# Changing a nanobody against an RNA 2',3'-cyclic phosphodiesterase

Our target was an RNA 2',3'-cyclic phosphodiesterase from the TACK group.

Target sequence: MSIRCFVSFDIEDPMVRTKVEFLQKELLLTHADLRLVNPKAIHLTLLFLGDVEEPLTKEICKVLRGRELASKKIRLEGLGLFPSASRPSVVWLGITYGTEELNAAADRVASLLKPFGFAPDERGFQAHVTIARVKSGRNRERLVEKVRELSKEPIGEVTTSPARLKKSILTPKGPVYETLCEAEQ

Starting nanobody, numbered sequentially rather than by an antibody scheme: QVQLQESGGGLVQTGGSLRLSCKASGRTFRLYTMAWSRQAPGKQREFVASIDPDDDSTYYSGSVKGRFTVSRDNAKETVYLQMNDLKPEDSAVYYCAATRGAFFGPYNAQYAYWGRGTQVTVSS

In silico complex, binder last:
Amino acid sequence: MSIRCFVSFDIEDPMVRTKVEFLQKELLLTHADLRLVNPKAIHLTLLFLGDVEEPLTKEICKVLRGRELASKKIRLEGLGLFPSASRPSVVWLGITYGTEELNAAADRVASLLKPFGFAPDERGFQAHVTIARVKSGRNRERLVEKVRELSKEPIGEVTTSPARLKKSILTPKGPVYETLCEAEQ
Amino acid sequence: QVQLQESGGGLVQTGGSLRLSCKASGRTFRLYTMAWSRQAPGKQREFVASIDPDDDSTYYSGSVKGRFTVSRDNAKETVYLQMNDLKPEDSAVYYCAATRGAFFGPYNAQYAYWGRGTQVTVSS
């Protein structure tokens, strides 16, 4: 039985979640074709694992440890678009403080999980927090301009969870996440 | 991993022109947004220009729009900044940077890779 997994720092701060909700409502006013991330499920992914055999998840949890994987103090600031402003598919929050520590955490996870056959994205790690996915080109220009305007809004500093192994369950209303384990210090 | 090296800075008179180059090496250059920023003494580093990886769309700060042009050559893994009609307030260390996607927040913290910078000095 395989399950879809990733490793992340979770963002559980109520004030940041409320700010995300505000940003998402403003994005909807563009009438772009968006699928919003549940504000209660926002996170910073360190490594996507894809489909993982369920027994293997227990082995991954045993090795997920180290000081690099402890909670991080970060500042969320600014908005971005992947892969580009001309072809937006993901709207995300940027990180303006704590990036060196997040890079180190991503490197640690990649190193720990390499023996299991997991590899990082070829484009390299870039810390971000996804808040919406763009489903079509509808009102693309309005969306991009709104993202630029909203990038001036303050978001906040937050202390994340420690790194966690997450299970992703697809539902008709979007993905739901379950924590399989939390990294030991 | 992307490594960045700027060149082309120097001393130039007001109204003059310079062309900066930034040679990148490492992973897949063509997948990154390439950007230029600058920092004058006593000031915060500020965004100058960027060029997207997909269709080479460009974006400029208001202070340089119409005077500066960013371009890229994926085969040479190089990004350029053509600076025309230079003014004394353009004097700064110019930095090349790389990141995924388009980012509209404070420039200094989100870009994953930075060059060491090249000095541009515009005299009266």

Every structure and binding outcome here was computed, and none was measured.

## Step 1: P53A/G101E/P106Q

We began in the nanobody's CDR2 and CDR3. Pro53 grazed the target's Pro83, Gly101 brushed its Leu81 to Pro83 stretch, and Pro106 lay against its Glu77. The changes were predicted to weaken binding greatly.

No reliable pose emerged. Prolines and glycines shape loops, so replacing them may have cost more than their light contacts suggested. The starting design remained the parent, our best so far.

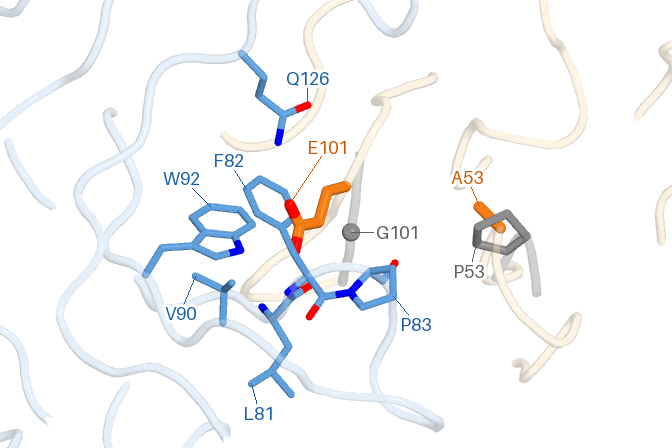
G101E and P53A on the parent's pose near target Leu81, Phe82 and Pro83, with old side chains gray, new ones orange and target residues blue. Throughout, dashed lines are the polar contacts of just the one model drawn; some don't hold up in repeat predictions, and the text doesn't count them.

## Step 2: F104D

Next came the nanobody's Phe104, which packed against target Leu81, Val147 and Arg148 while its backbone hydrogen-bonded to Leu79 and Ser151. Aspartate here underperformed badly in silico.

The complex could not be modelled with confidence. A small, charged side chain probably could not replace a ring on this largely hydrophobic patch, even with an arginine nearby.

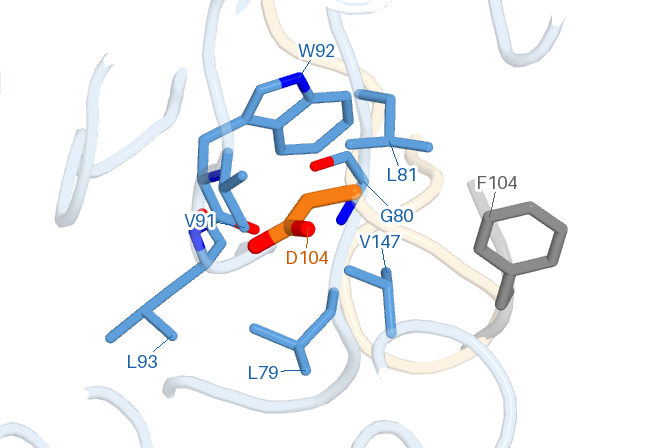
F104D on the parent's pose, near target Leu79, Leu81 and Val147.

## Step 3: Y59V/G105R/A109D

The nanobody's Tyr59 hydrogen-bonded to and leaned on target Arg148. Gly105 skimmed the target around Leu79, and Ala109 around Thr96. This trio was predicted to weaken binding.

Again we had no dependable pose. New charges in tight spaces may have been responsible, but the changes could not be separated.

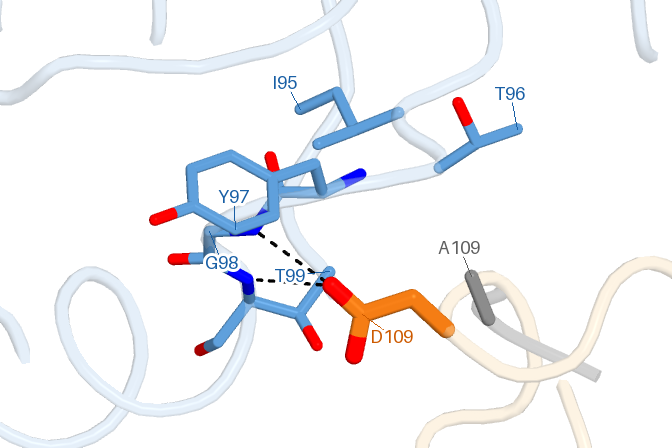
A109D beside target Ile95, Thr96 and Thr99.

## Step 4: L31Y/D54S

In CDR1, Leu31 rested on target Arg123. In CDR2, Asp54 hydrogen-bonded to target Ser84 and formed a salt bridge with Arg87. The variant outperformed the parent in silico, and we carried both changes forward.

Tyr31 now packed on target Pro83, while Ser54 only grazed Ala85 and Ser86. The nanobody's Ser57 also gained a hydrogen bond to target Arg148. Aromatic rings sit well on proline, which may have helped. The salt bridge was evidently dispensable, though neither change could claim sole credit.

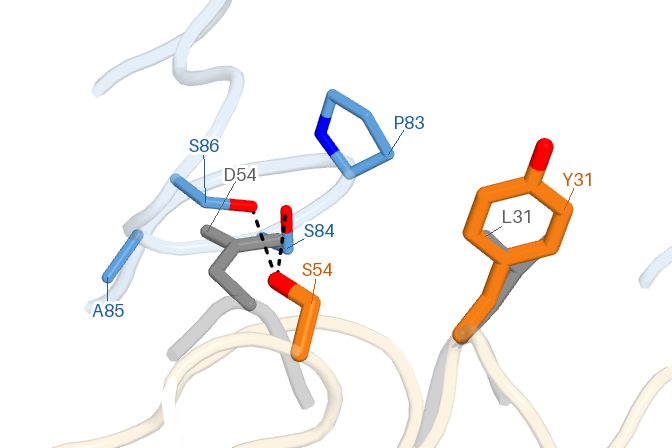
D54S and L31Y, with the old binder laid onto the new pose, near target Pro83 to Ser86.

## Step 5: D55P/F103G/Q110F

The nanobody's Asp55 had no lasting contact. Phe103 covered target Gly78, Leu79 and Trp92, and Gln110 lay on Gly94 and hydrogen-bonded to the Ile95 backbone. In silico, the combination underperformed.

The pose shifted. Pro55 and Gly103 made no stable contact, while Phe110 spread over target Glu77, Gly78, Trp92, Gly94 and Ser151. Removing the ring at 103 plausibly left a gap that the new ring could not make up for.

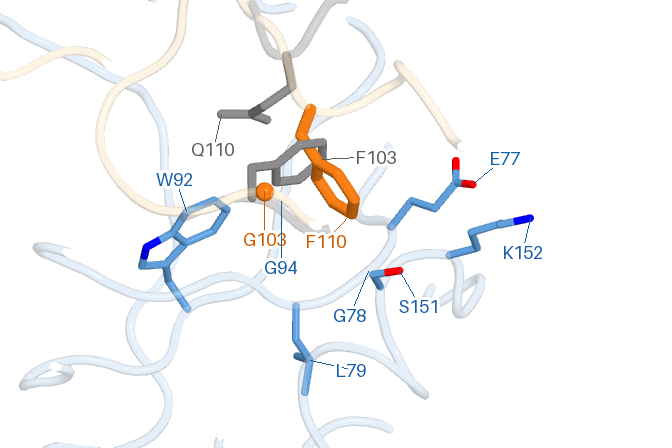
Q110F and F103G near target Gly78, Leu79, Trp92 and Gly94.

## Step 6: T99I/A102K

In CDR3, Thr99 hydrogen-bonded to target Gln126. Ala102 paired its backbone with target Leu81 and nestled against Ser84 and Ala85. The prediction was for much weaker binding.

No convincing pose remained. Isoleucine lacks threonine's hydroxyl, and lysine may have crowded the target's loop, so either could have done the damage.

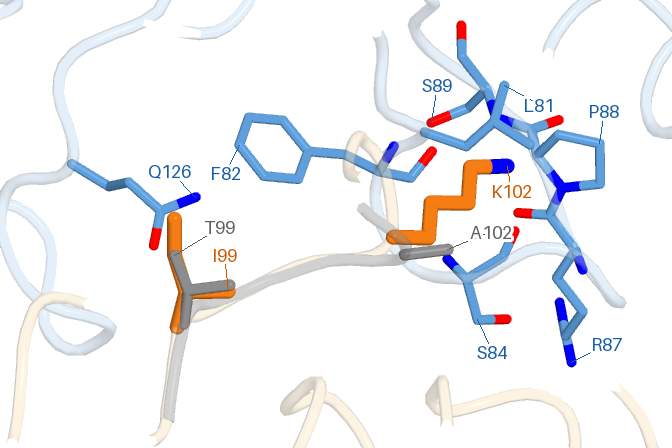
A102K and T99I on the parent's pose, near target Leu81, Ser84 and Gln126.

## Step 7: T58D/F104D/Y107L

The nanobody's Thr58 just reached target Arg148, Phe104 sat on Leu81, Val147 and Arg148, and Tyr107 lay across Glu77, Gly78 and Thr96. This variant underperformed by a wide margin in silico.

Its placement was uncertain. F104D alone had done similar harm, so we learned little about the other changes.

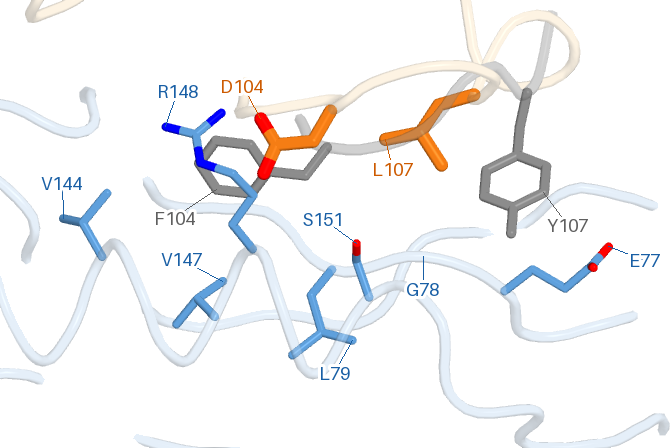
F104D and Y107L on the parent's pose, near target Glu77, Val147 and Arg148.

## Step 8: S54Q/T58D

Both CDR2 residues made only glancing contact, Ser54 with target Ala85 and Ser86, and Thr58 with Arg148. Replacing them was predicted to weaken binding sharply.

Gln54 skimmed target Ser84 and Arg87, and Asp58 found no steady partner. The nanobody's Tyr32 lost its hydrogen bond to the target's Arg123 backbone. These modest differences did not explain so large a drop.

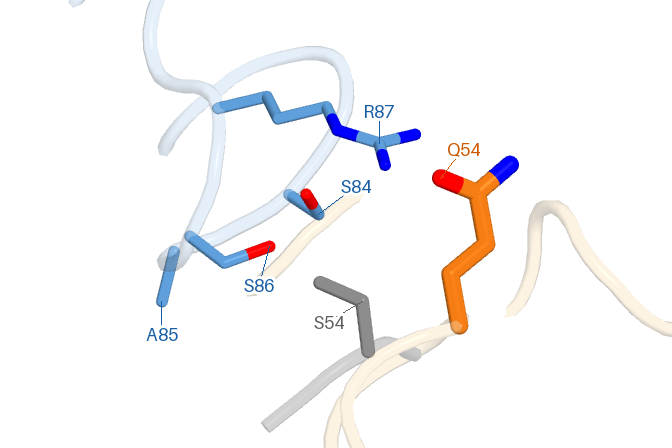
S54Q beside target Ser84 to Arg87.

## Step 9: A102S

Here we added just a hydroxyl to the nanobody's Ala102, which sat against target Ser84 and Ala85 and paired with the Leu81 backbone. The change was predicted to strengthen binding, and it joined the parent.

Ser102 kept those contacts and added a hydrogen bond to the target's Ala85 backbone. Nearby, the nanobody's Ser54 bonded to the target's Ser86 backbone, and Asp55 formed a salt bridge with Arg148. Serine was probably small enough to fit and polar enough to engage the loop's exposed backbone.

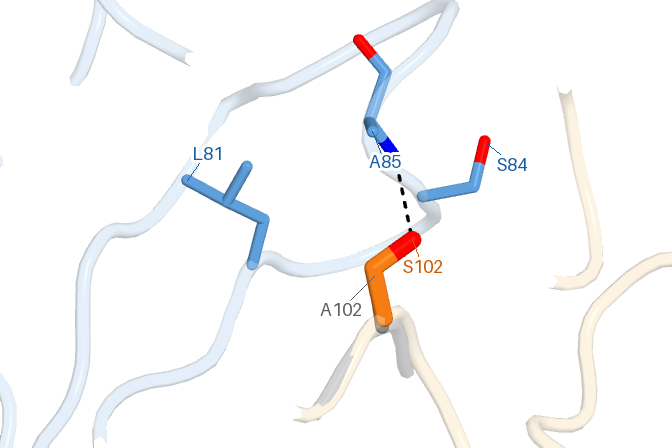
A102S with target Leu81, Ser84 and Ala85.

## Step 10: R100E/S102T/F104K

The nanobody's Arg100 packed on target Phe82 and Arg123, despite the latter's like charge, and its backbone bonded to Gln126. Ser102 held target Ala85, and Phe104 occupied the Leu81 and Val147 patch. The new design fell far short of the parent in silico.

No trustworthy pose was found. Glutamate might have suited the target's Arg123, but lysine at 104 again put charge on the hydrophobic patch, a likely contributor.

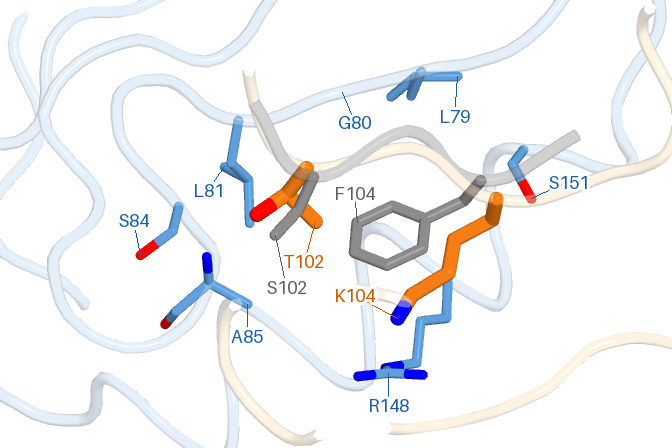
F104K and S102T on the parent's pose, near target Leu81, Ala85 and Arg148.

## Step 11: F104W

What about a larger ring in place of the nanobody's Phe104, against target Leu81, Val147 and Arg148? Predicted binding was essentially unchanged, and we kept the parent.

Trp104 reached further, to target Ala85 and Val144, but lost the backbone pairing with Leu79. The extra packing may have been offset by that loss.

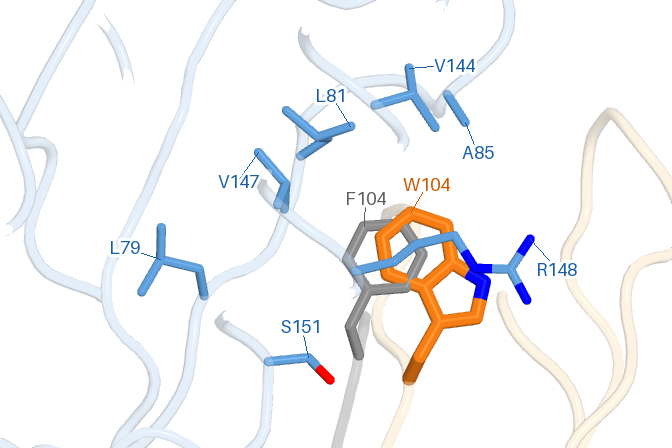
F104W among target Leu81, Ala85, Val144, Val147 and Arg148.

## Step 12: R27D/Q110M

The nanobody's Arg27 bonded to the target's Glu122 backbone and touched Arg123. Gln110 lay over target Trp92 and Gly94, bonding to the backbones of Ile95 and Ala127. The variant matched the parent in silico and was not adopted.

Asp27 had no lasting contact, and Met110 packed on target Trp92, Gly94 and Ile95. Nonpolar packing apparently could stand in for the lost hydrogen bonds.

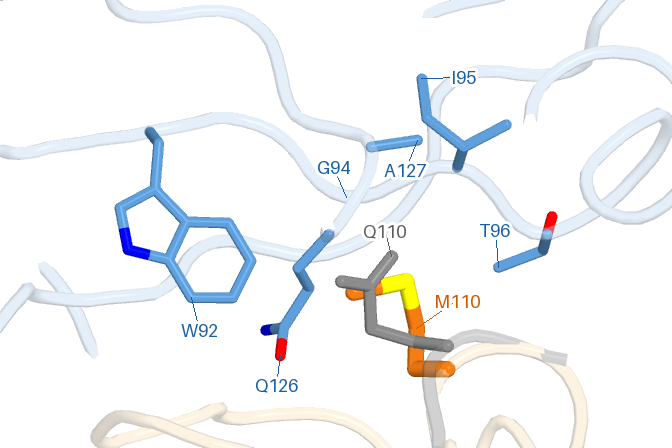
Q110M over target Trp92, Gly94 and Ile95.

## Step 13: R27N/S102F

We again replaced the nanobody's Arg27, by target Glu122 and Arg123, this time along with Ser102, which bonded to the target's Ala85 backbone. Binding was predicted to weaken substantially.

Asn27 made no steady contact. Phe102 kept the packing and the pairing with target Leu81 but lost the bond to Ala85, and the Ser54 backbone-directed bond and Asp55 salt bridge gained in step 9 disappeared. Since losing Arg27 had just been tolerated, bulk at 102 was the likelier cause.

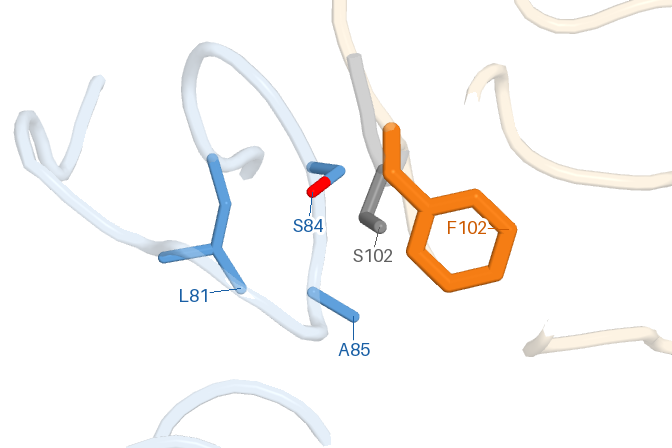
S102F with target Leu81, Ser84 and Ala85.

## Step 14: R27L/Q110F

This step revisited the nanobody's Arg27, beside target Glu122 and Arg123, and Gln110, over Trp92 and Gly94. The pair outperformed the parent in silico and was retained.

Leu27 had no stable partner, while Phe110 covered target Trp92, Gly94, Ile95 and Thr96. The nanobody's Phe103 gave up target Gly78 and Leu79, and the Asp55 salt bridge lapsed. A flat ring probably suited the strand surface left open by glycine, though Q110F was never tested alone. In step 5 it had come with the loss of Phe103, which here remained.

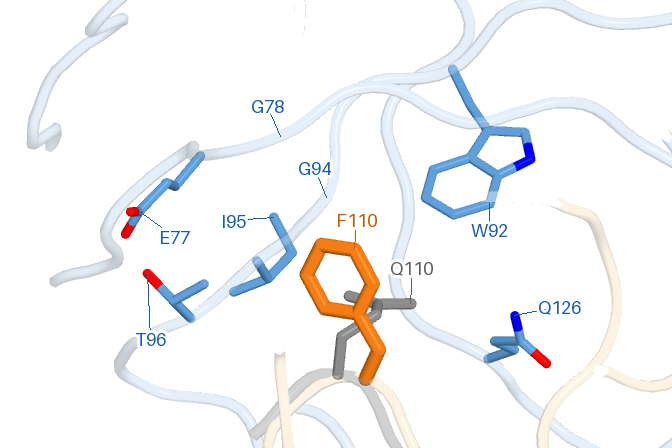
Q110F over target Trp92, Gly94, Ile95 and Thr96.

## Step 15: Y59I/F104W/G105A

In this parent, the nanobody's Tyr59 hydrogen-bonded to target Arg148, Phe104 packed on Val147 and Arg148, and Gly105 had no steady contact. Together, the changes were predicted to strengthen binding, giving us a new parent.

Ile59 lost contact and Ala105 grazed target Ser151 and Lys152. Trp104 spanned target Leu81, Ala85, Val144, Val147 and Arg148. The Asp55 salt bridge returned, and the nanobody's Tyr107 bonded to target Glu77. Tryptophan had been neutral earlier, so any benefit likely depended on the accompanying changes or the altered parent.

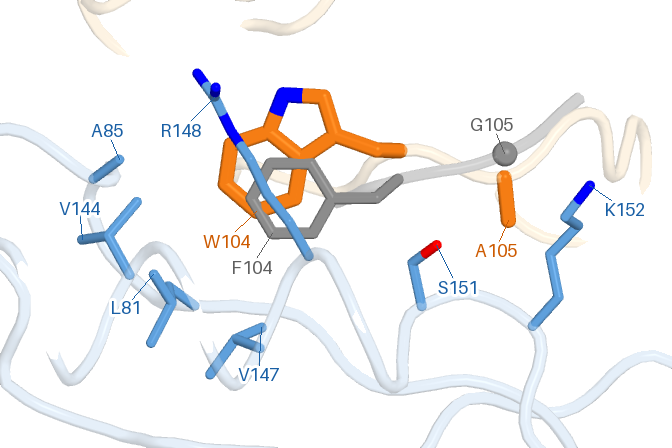
F104W and G105A near target Leu81, Val144, Val147, Arg148 and Ser151.

## Step 16: Y31L/R100H/F103M

The nanobody's Tyr31 sat on target Pro83, Arg100 on Phe82 and Arg123, and Phe103 on Trp92. Their replacements underperformed in silico.

Leu31 only brushed target Pro83 and Ser84. His100 kept the packing, added Pro83 and relieved the like-charge pairing, while Met103 still touched Trp92. The nanobody's Ser54 lost a hydrogen bond to target Ser84. Giving up the rings at 31 and 103 may have loosened the fit.

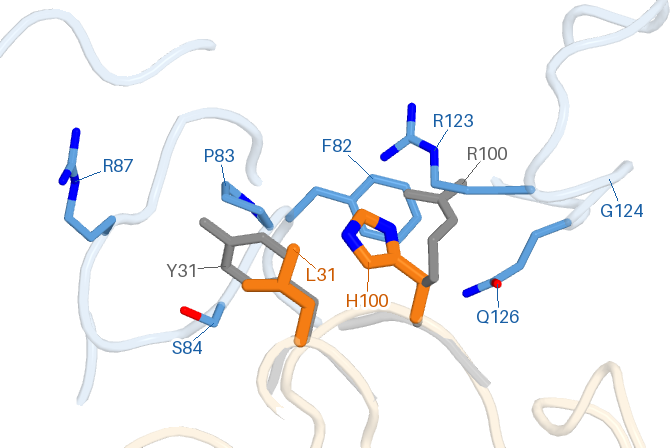
R100H and Y31L near target Phe82, Pro83 and Arg123.

## Step 17: D55Q/A105T/F110I

The nanobody's Asp55 formed the salt bridge to target Arg148, Ala105 skirted Ser151 and Lys152, and Phe110 covered Trp92, Gly94 and Ile95. A steep weakening of binding was predicted.

We obtained no credible pose. The lost charge, the lost ring or branched side chains in close quarters could each have contributed.

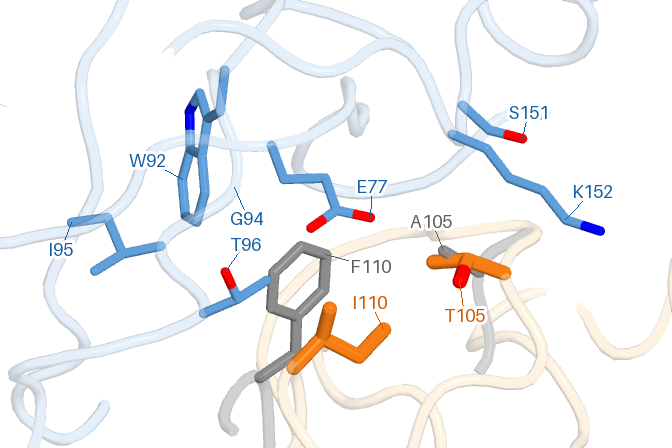
F110I and A105T near target Trp92, Gly94, Ser151 and Lys152.

## The design carrying R27L/L31Y/D54S/Y59I/A102S/F104W/G105A/Q110F

The best design came from step 15. It far outperformed the start in silico, with a confidently modelled interface.

Final sequence: QVQLQESGGGLVQTGGSLRLSCKASGLTFRYYTMAWSRQAPGKQREFVASIDPSDDSTIYSGSVKGRFTVSRDNAKETVYLQMNDLKPEDSAVYYCAATRGSFWAPYNAFYAYWGRGTQVTVSS

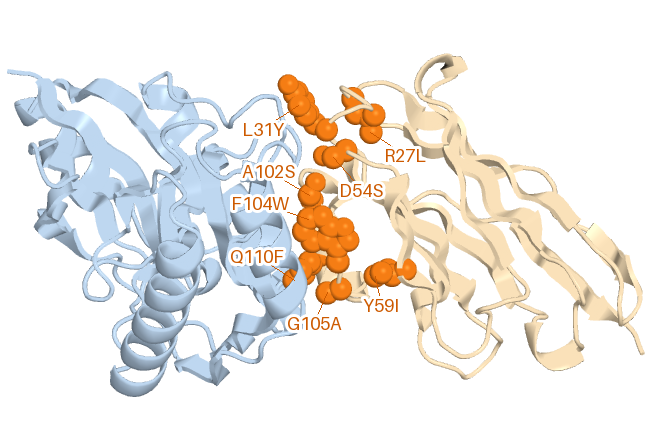
The final complex, with the target pale blue, the binder pale orange and side chains that differ from the start as orange spheres.

So what did this target want? The predictions favored an interface led by CDR3 aromatics: tryptophan or phenylalanine at 104 on the target's Leu81, Val147 and Arg148, and phenylalanines at 103 and 110 around its Trp92. At 102 they favored a small serine, able to bond to the target's Ala85 backbone.

Around that core, with less direct evidence, they favored the nanobody's Tyr31 on target Pro83, Ser54 along Ser84 to Ser86, and Asp55 opposite Arg148. The nanobody's Thr99 and Arg100 held target Gln126, and Tyr107 held Glu77, whereas the original contacts from positions 27 and 59 were expendable.

Above all, the predictions argued against charge at 104. More tentatively, since these changes came in groups, they argued against bulk at 102, removing the ring at 103, and replacing the glycine and prolines at 101, 53 and 106.